User: My target is holo-[acyl-carrier-protein] synthase from the Terrabacteria group.

Target sequence: MRREAFLESAIDCKSIAYNTAVLETGVDIVEIQRVAELAQRYGERFGQRVFGPEEWQTFRGRPHSLAARFAAKEAVIKALGSPNMALHEIRVVRVPGARPEVELVGRAHQRAEELGVRRVALSISHSHEYAVAVAVLERGPGVDRS

Starting minibinder: MSNKLRVDDLELLMLEVRRVFPGEEPDVDAVENPDGTVTVTVTARGKSASETVPAEEYNSSDIVQLLLRIRRKIDAQ

In silico complex, binder last:
């Protein structure tokens, strides 16, 4: 008796696997006081490098918000799997009452395109001392991409 | 408006160092040379390596590439 029947079942499972989305994850934790100290010492140089003009102008002077956004950017970079991008190319967009969302530009956007990223999910939490963020990227559900 | 960094701004440089040496606690030093260059030295895992670049401002991608060159030298030891 040959066992080729099991291989045919495996082929069916492989076909299903090609249509399954792939998840990429990243997490970061940061001390709020350290982000506050960098912002105070370096001012615009820190702000422009990490946040860019719009995020910086909105959240300068709000250390919990800065730390949360910093952790979120780092988590997304880890999920993208390449350090070759700037933090300000990852923007956290928050609408009151909604989950935070991510906007990617520049090299971060290019990396997401290379991976076939379809969605980025972001969750943020903090205590008095630390901010933590988790990013999950969903990469395409199948191979038929144009 | 500047989102660039001189490589001897060590505290800001550490932002990129954390990404290139994840889960490590590297030491970073930068020394400006008389010829107008800066030598950046990273020590990680008891090993050190350096790169020398012009004393200019660099964007994050250039800094990451510099640090990746240093990491490759450390890994080769």

How does this design sit on the target?

Reply: The binder's first helix lays Leu12 and Leu15 on a patch formed by target Tyr42, Phe46 and Phe70. Around them, binder Asp9, Glu11 and Glu16 pair with target arginines. The second helix meets the target loop from Pro83 to Ala86, and the binder's N-terminal loop lies by target Arg49. All structures and outcomes here are computed, with no experiment behind them. Each variant is made from the best design so far, called the parent.

User: Evaluate Asp9Gln/Tyr58Asn against the starting design.

Reply: Asp9 forms a salt bridge with target Arg45, and Tyr58 grazes target Arg49. The variant probably underperforms the parent. No reliable binding pose emerges. Losing the charge pair may matter, but the two replacements cannot be separated.

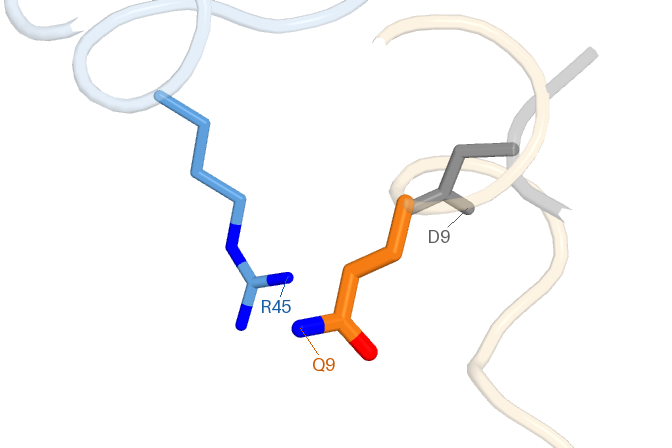
Asp9Gln beside target Arg45, with the old side chain gray, the new one orange and the target blue. Dashes in these pictures mark polar contacts in a single prediction; the description keeps to bonds found in a majority of the models.

User: Does Glu11Pro leave binding better or worse?

Reply: Glu11 pairs with target Arg41, and both touches and hydrogen-bonds to target Tyr42. Predicted binding is worse. The placement becomes uncertain, perhaps because this parent relies on polar contacts that proline cannot supply.

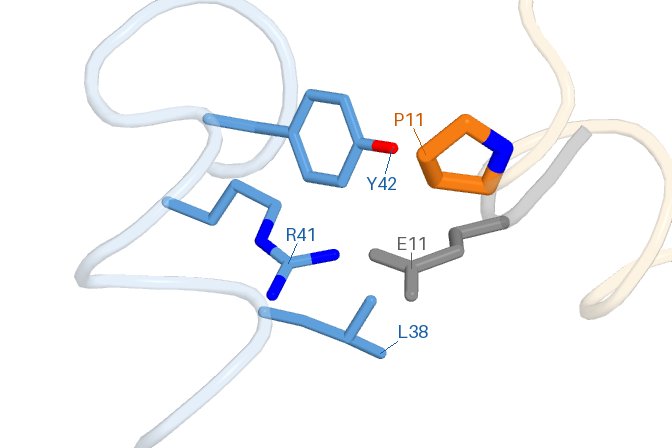
Glu11Pro, overlaid on the parent's pose, with target Leu38, Arg41 and Tyr42.

User: Does Lys4Tyr/Leu12Asn retain, exceed or fall short of the parent's binding?

Reply: Lys4 brushes target Arg49, while Leu12 nestles against target Tyr42, Arg45 and Phe46. The variant is predicted to fall short. It finds no dependable pose. Polar asparagine plausibly suits that aromatic patch poorly, though Tyr4 may contribute.

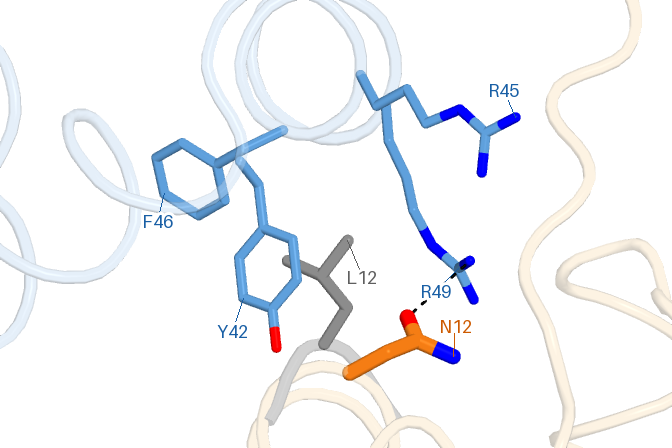
Leu12Asn among target Tyr42, Arg45, Phe46 and Arg49.

User: How does Asn3Gln compare with the parent?

Reply: Asn3 touches target Gln48, hydrogen-bonds to target His88 and has a backbone hydrogen bond with target Arg49. The variant probably matches the parent, which stays. Gln3 only rests against His88, suggesting that those hydrogen bonds add little.

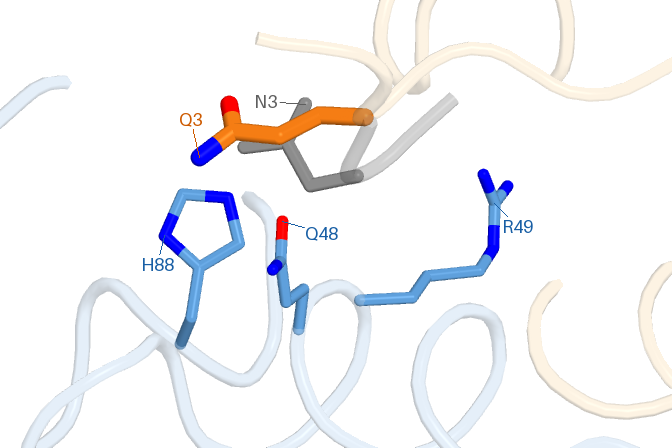
Asn3Gln near target Gln48, Arg49 and His88.

User: Is Glu11Trp/Arg19Trp better or worse?

Reply: Glu11 holds target Arg41 and Tyr42. Arg19 lies on target Ile77 and hydrogen-bonds to the backbone of target Pro83 and Met85. Binding is expected to be worse. No convincing pose appears. Lost polar contacts or added bulk at either site could be responsible.

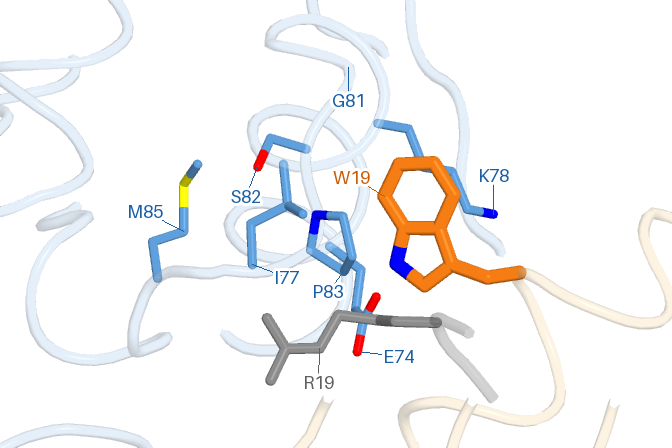
Arg19Trp near target Ile77, Pro83, Met85 and their neighbours.

User: Determine where Tyr58Gln stands relative to the parent.

Reply: Tyr58 sits in a loop, scarcely reaching target Arg49. The variant exceeds the parent in predicted binding and takes its place. Gln58 makes no lasting target contact. Elsewhere, binder Glu11 gains packing against target Leu38, binder Arg6 nears the like-charged target Arg45, and binder Asn3 and Leu5 lose their hydrogen bonds and packing, respectively. These shifts do not clearly explain the gain.

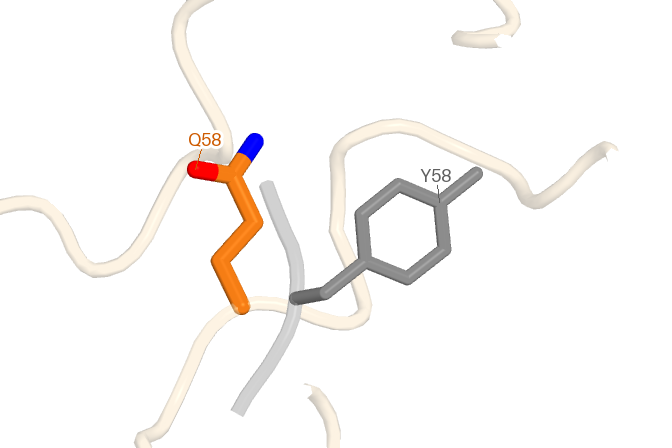
Tyr58Gln, with no target residue near enough to draw.

User: Evaluate Leu12Ile on this new parent.

Reply: Leu12 sits against target Tyr42, Arg45 and Phe46. The variant probably underperforms. Ile12 keeps both aromatic contacts but trades Arg45 for target Arg49. Branching nearer the backbone may alter the fit in this particular parent.

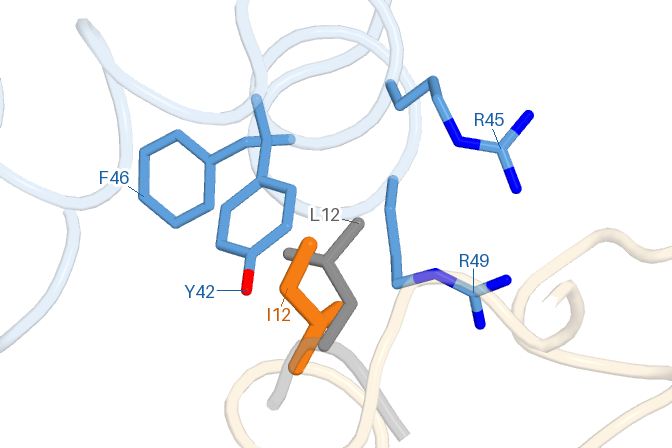
Leu12Ile against target Tyr42, Arg45, Phe46 and Arg49.

User: Tell me whether Leu12Ile/Ser61Tyr helps or hurts.

Reply: Leu12 occupies that same patch, and Ser61, on the second helix, now hydrogen-bonds to target Glu89 and Arg107. The pair is predicted to hurt. Ile12 touches target Tyr42, Arg45, Phe46 and Arg49, but Tyr61 finds no steady partner, and binder Ser60 leaves target Ala86. A loosened second helix may be part of the cost.

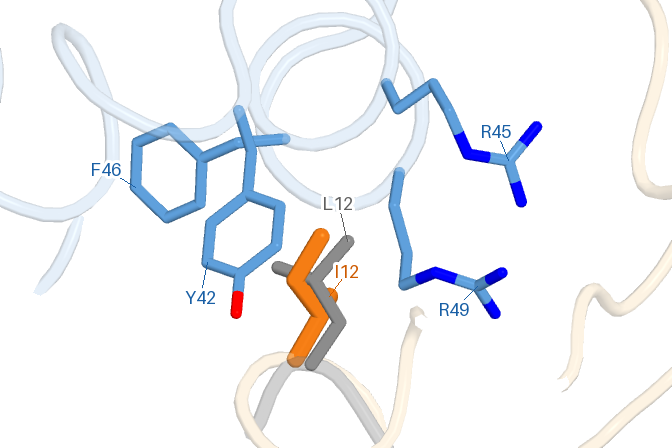
Leu12Ile in the double variant, with target Tyr42, Arg45, Phe46 and Arg49.

User: Does Glu11Ile retain, exceed or fall short of the parent's binding?

Reply: Glu11 touches target Leu38 and Tyr42 and pairs with target Arg41. Predicted binding falls far short. The pose is unresolved, and the missing salt bridge may matter in this parent.

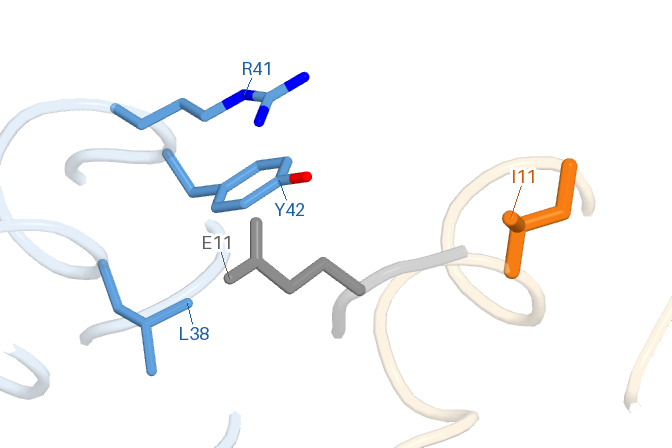
Glu11Ile, overlaid on the parent's pose, with target Leu38, Arg41 and Tyr42.

User: How does Glu11Arg/Leu68Val compare?

Reply: Glu11 has those same partners, and Leu68, on the second helix, leans on target Asn84. The variant probably underperforms by a wide margin. It cannot be placed reliably. Arg11 could repel target Arg41, though the shorter Val68 may also cost packing.

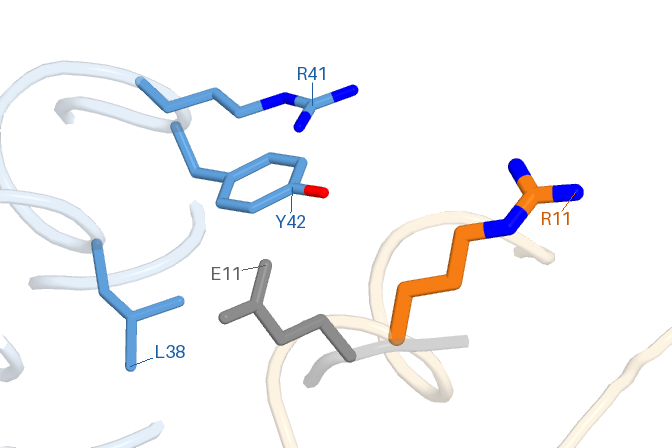
Glu11Arg beside target Leu38, Arg41 and Tyr42.

User: Does Glu16Arg leave binding better or worse?

Reply: Glu16 forms a salt bridge with target Arg49. Modelled binding is far worse. No trustworthy pose remains, probably because the charge reversal turns attraction into repulsion.

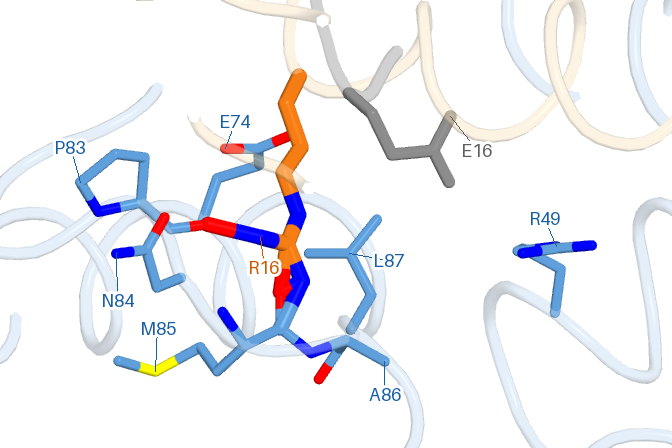
Glu16Arg with target Arg49, Glu74 and Pro83 through Leu87.

User: Determine where Asn3Phe/Ser61Asn stands.

Reply: Asn3 has no stable contact in this parent, while Ser61 hydrogen-bonds to target Glu89 and Arg107. The variant is predicted to exceed the parent, and both replacements carry forward. Phe3 lies against target Arg49, while Asn61 keeps the Glu89 bond and packs against Arg107. Binder Met1 also gains target Pro53 and His88. An aromatic ring against arginine may steady the N-terminal loop, but neither replacement can take sole credit.

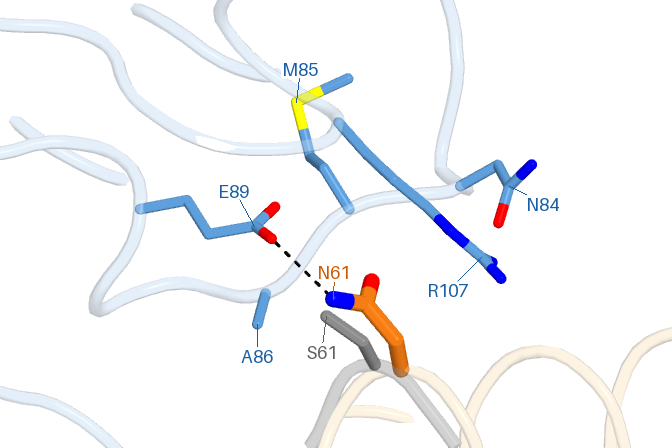
Ser61Asn near target Asn84, Met85, Ala86, Glu89 and Arg107.

User: Evaluate Leu15Phe/Ser60Gly.

Reply: Leu15 contacts target Phe70, and Ser60 contacts target Ala86. The variant probably underperforms the parent. Phe15 adds target Leu38, but Gly60 loses its contact. Binder Met1 leaves target Pro53, and binder Asp8 loses a backbone hydrogen bond with target Tyr42. The larger ring may shift the first helix, or glycine may loosen the second.

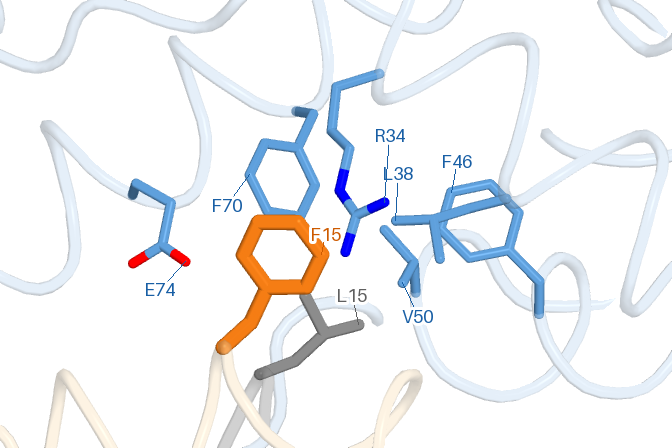
Leu15Phe among target Leu38, Phe46, Phe70 and nearby residues.

User: Is Leu5Arg/Leu68Phe better or worse?

Reply: Leu5 skims target Arg49, and Leu68 rests on target Asn84. Binding is predicted to be far worse. Phe68 touches target Pro83 as well as Asn84, but Arg5 has no steady partner, and binder Met1 and Phe3 lose their packing. Extra positive charge near Arg49 might dislodge the loop, although Phe68 could share the blame.

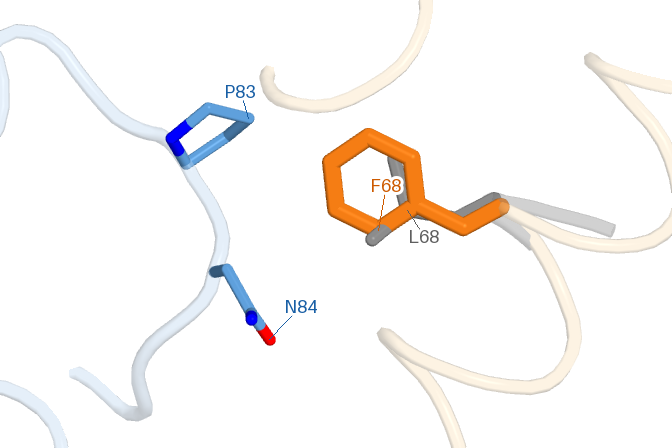
Leu68Phe beside target Pro83 and Asn84.

User: Does Glu11Pro/Pro22Ala retain, exceed or fall short of the parent's binding?

Reply: Glu11 engages target Leu38, Arg41 and Tyr42, while loop residue Pro22 has no regular target contact. The variant exceeds the parent in computed binding and replaces it. Pro11 touches only Tyr42, Ala22 stays unengaged, and binder Ser60 leaves target Ala86. The contacts do not explain the gain. Since Glu11Pro alone hurts the starting design, Ala22 or the intervening replacements presumably change the balance.

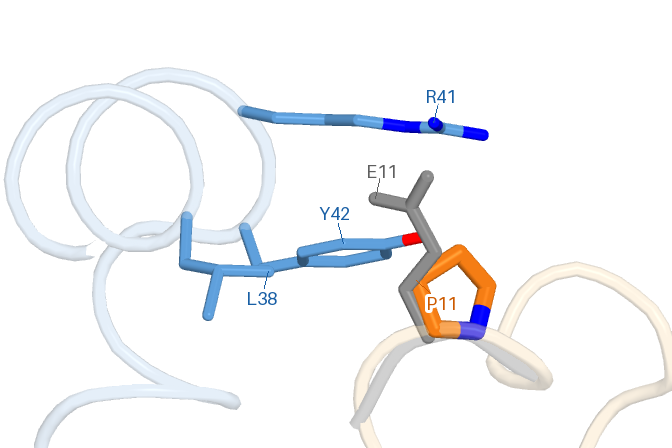
Glu11Pro with target Leu38, Arg41 and Tyr42.

User: How does Phe3Glu/Arg18Lys compare?

Reply: Phe3 lies against target Arg49, and Arg18, on the first helix, sits near the like-charged target Arg34. The variant probably underperforms. Glu3 switches to target Arg45, making a salt bridge, while Lys18 remains near Arg34. Backbone hydrogen bonds disappear between binder Lys4 and target Arg45, and between binder Asn61 and target Ala86. The new charge pair may not repay these losses and the missing ring.

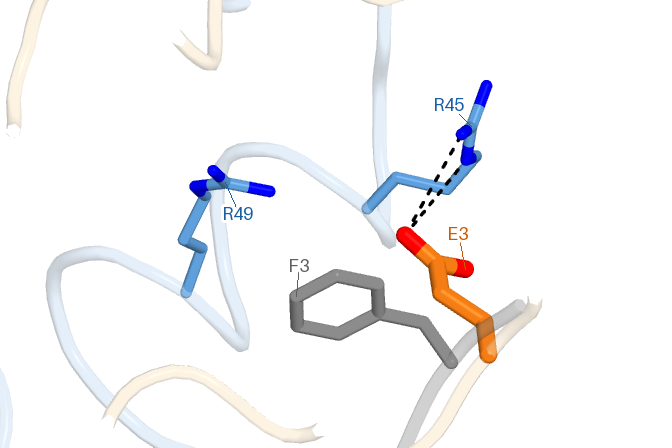
Phe3Glu near target Arg45 and Arg49.

User: Tell me whether Leu10Lys/Leu12Ile helps or hurts.

Reply: Leu10, on the first helix, has no persistent target contact, while Leu12 touches target Tyr42, Arg45, Phe46 and Arg49. The pair is predicted to help, and this variant becomes the parent. Ile12 keeps the same partners, Lys10 gains none, and binder Arg19 loses packing against target Pro83, so the contacts offer no explanation. Lysine may suit a position off the interface, or this parent may accommodate isoleucine better than the earlier one.

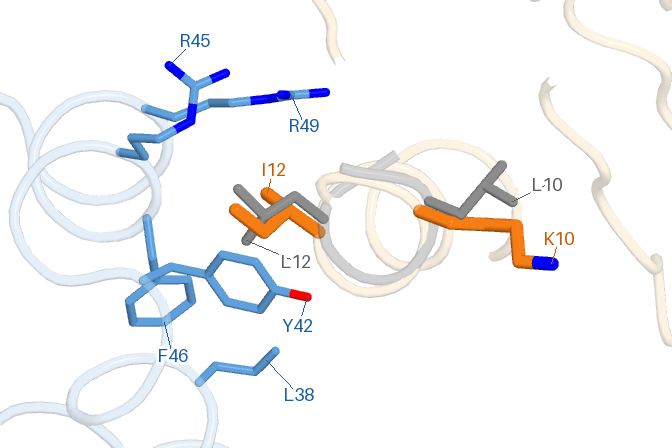
Leu10Lys/Leu12Ile with target Leu38, Tyr42, Arg45, Phe46 and Arg49.

User: Determine where Leu15Glu/Arg19His stands.

Reply: Leu15 sits among target Leu38, Phe46 and Phe70. Arg19 touches target Ile77 and bonds to the backbone of target Pro83 and Met85. Expected binding falls far short of the parent's. No credible pose emerges. Burying a carboxylate among nonpolar side chains is probably costly, and histidine may be too short to reach that backbone.

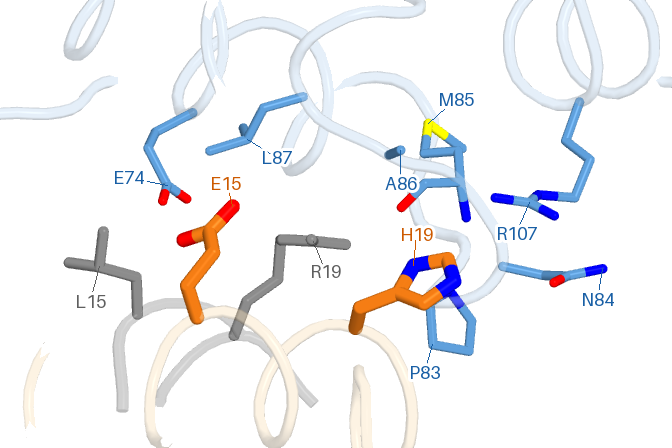
Leu15Glu/Arg19His with target Glu74, Pro83 through Leu87, and Arg107.

User: Which design is best overall?

Reply: It carries Asn3Phe/Leu10Lys/Glu11Pro/Leu12Ile/Pro22Ala/Tyr58Gln/Ser61Asn. Its interface is confidently modelled, and its predicted binding is far better than the starting design's.

Final sequence: MSFKLRVDDKPILMLEVRRVFAGEEPDVDAVENPDGTVTVTVTARGKSASETVPAEEQNSNDIVQLLLRIRRKIDAQ

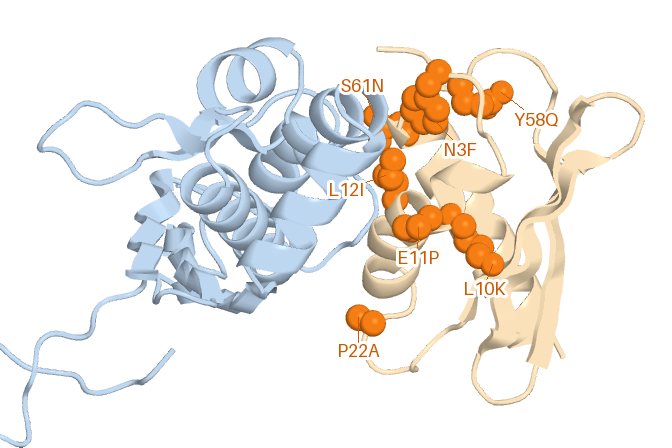
The final complex, with the target pale blue, the binder pale orange and the changed side chains as orange spheres.

User: What does this target want from a binder?

Reply: The predictions favor aliphatic side chains at binder positions 12 and 15, covering target Leu38, Tyr42, Phe46 and Phe70. Beside these, they favor acids at binder positions 9 and 16 for target Arg45 and Arg49, and a long hydrogen-bond donor, Arg19, for the backbone of target Pro83 and Met85. At the edges, the preferred design has an aromatic ring at position 3 against target Arg49, a small polar residue at 61 facing target Glu89 and Arg107, and aliphatic residues at 64 and 68 against target Asn84.

The clearest thing to avoid is reversing the charge at binder position 16. Paired replacements also argue, less directly, against polar residues at 12 or 15 and bulky rings at 19, 61 or 68. Positions 11 and 12 depend on context: Pro11 and Ile12 each lower predicted binding when tried alone in an earlier parent, yet both belong to the best design.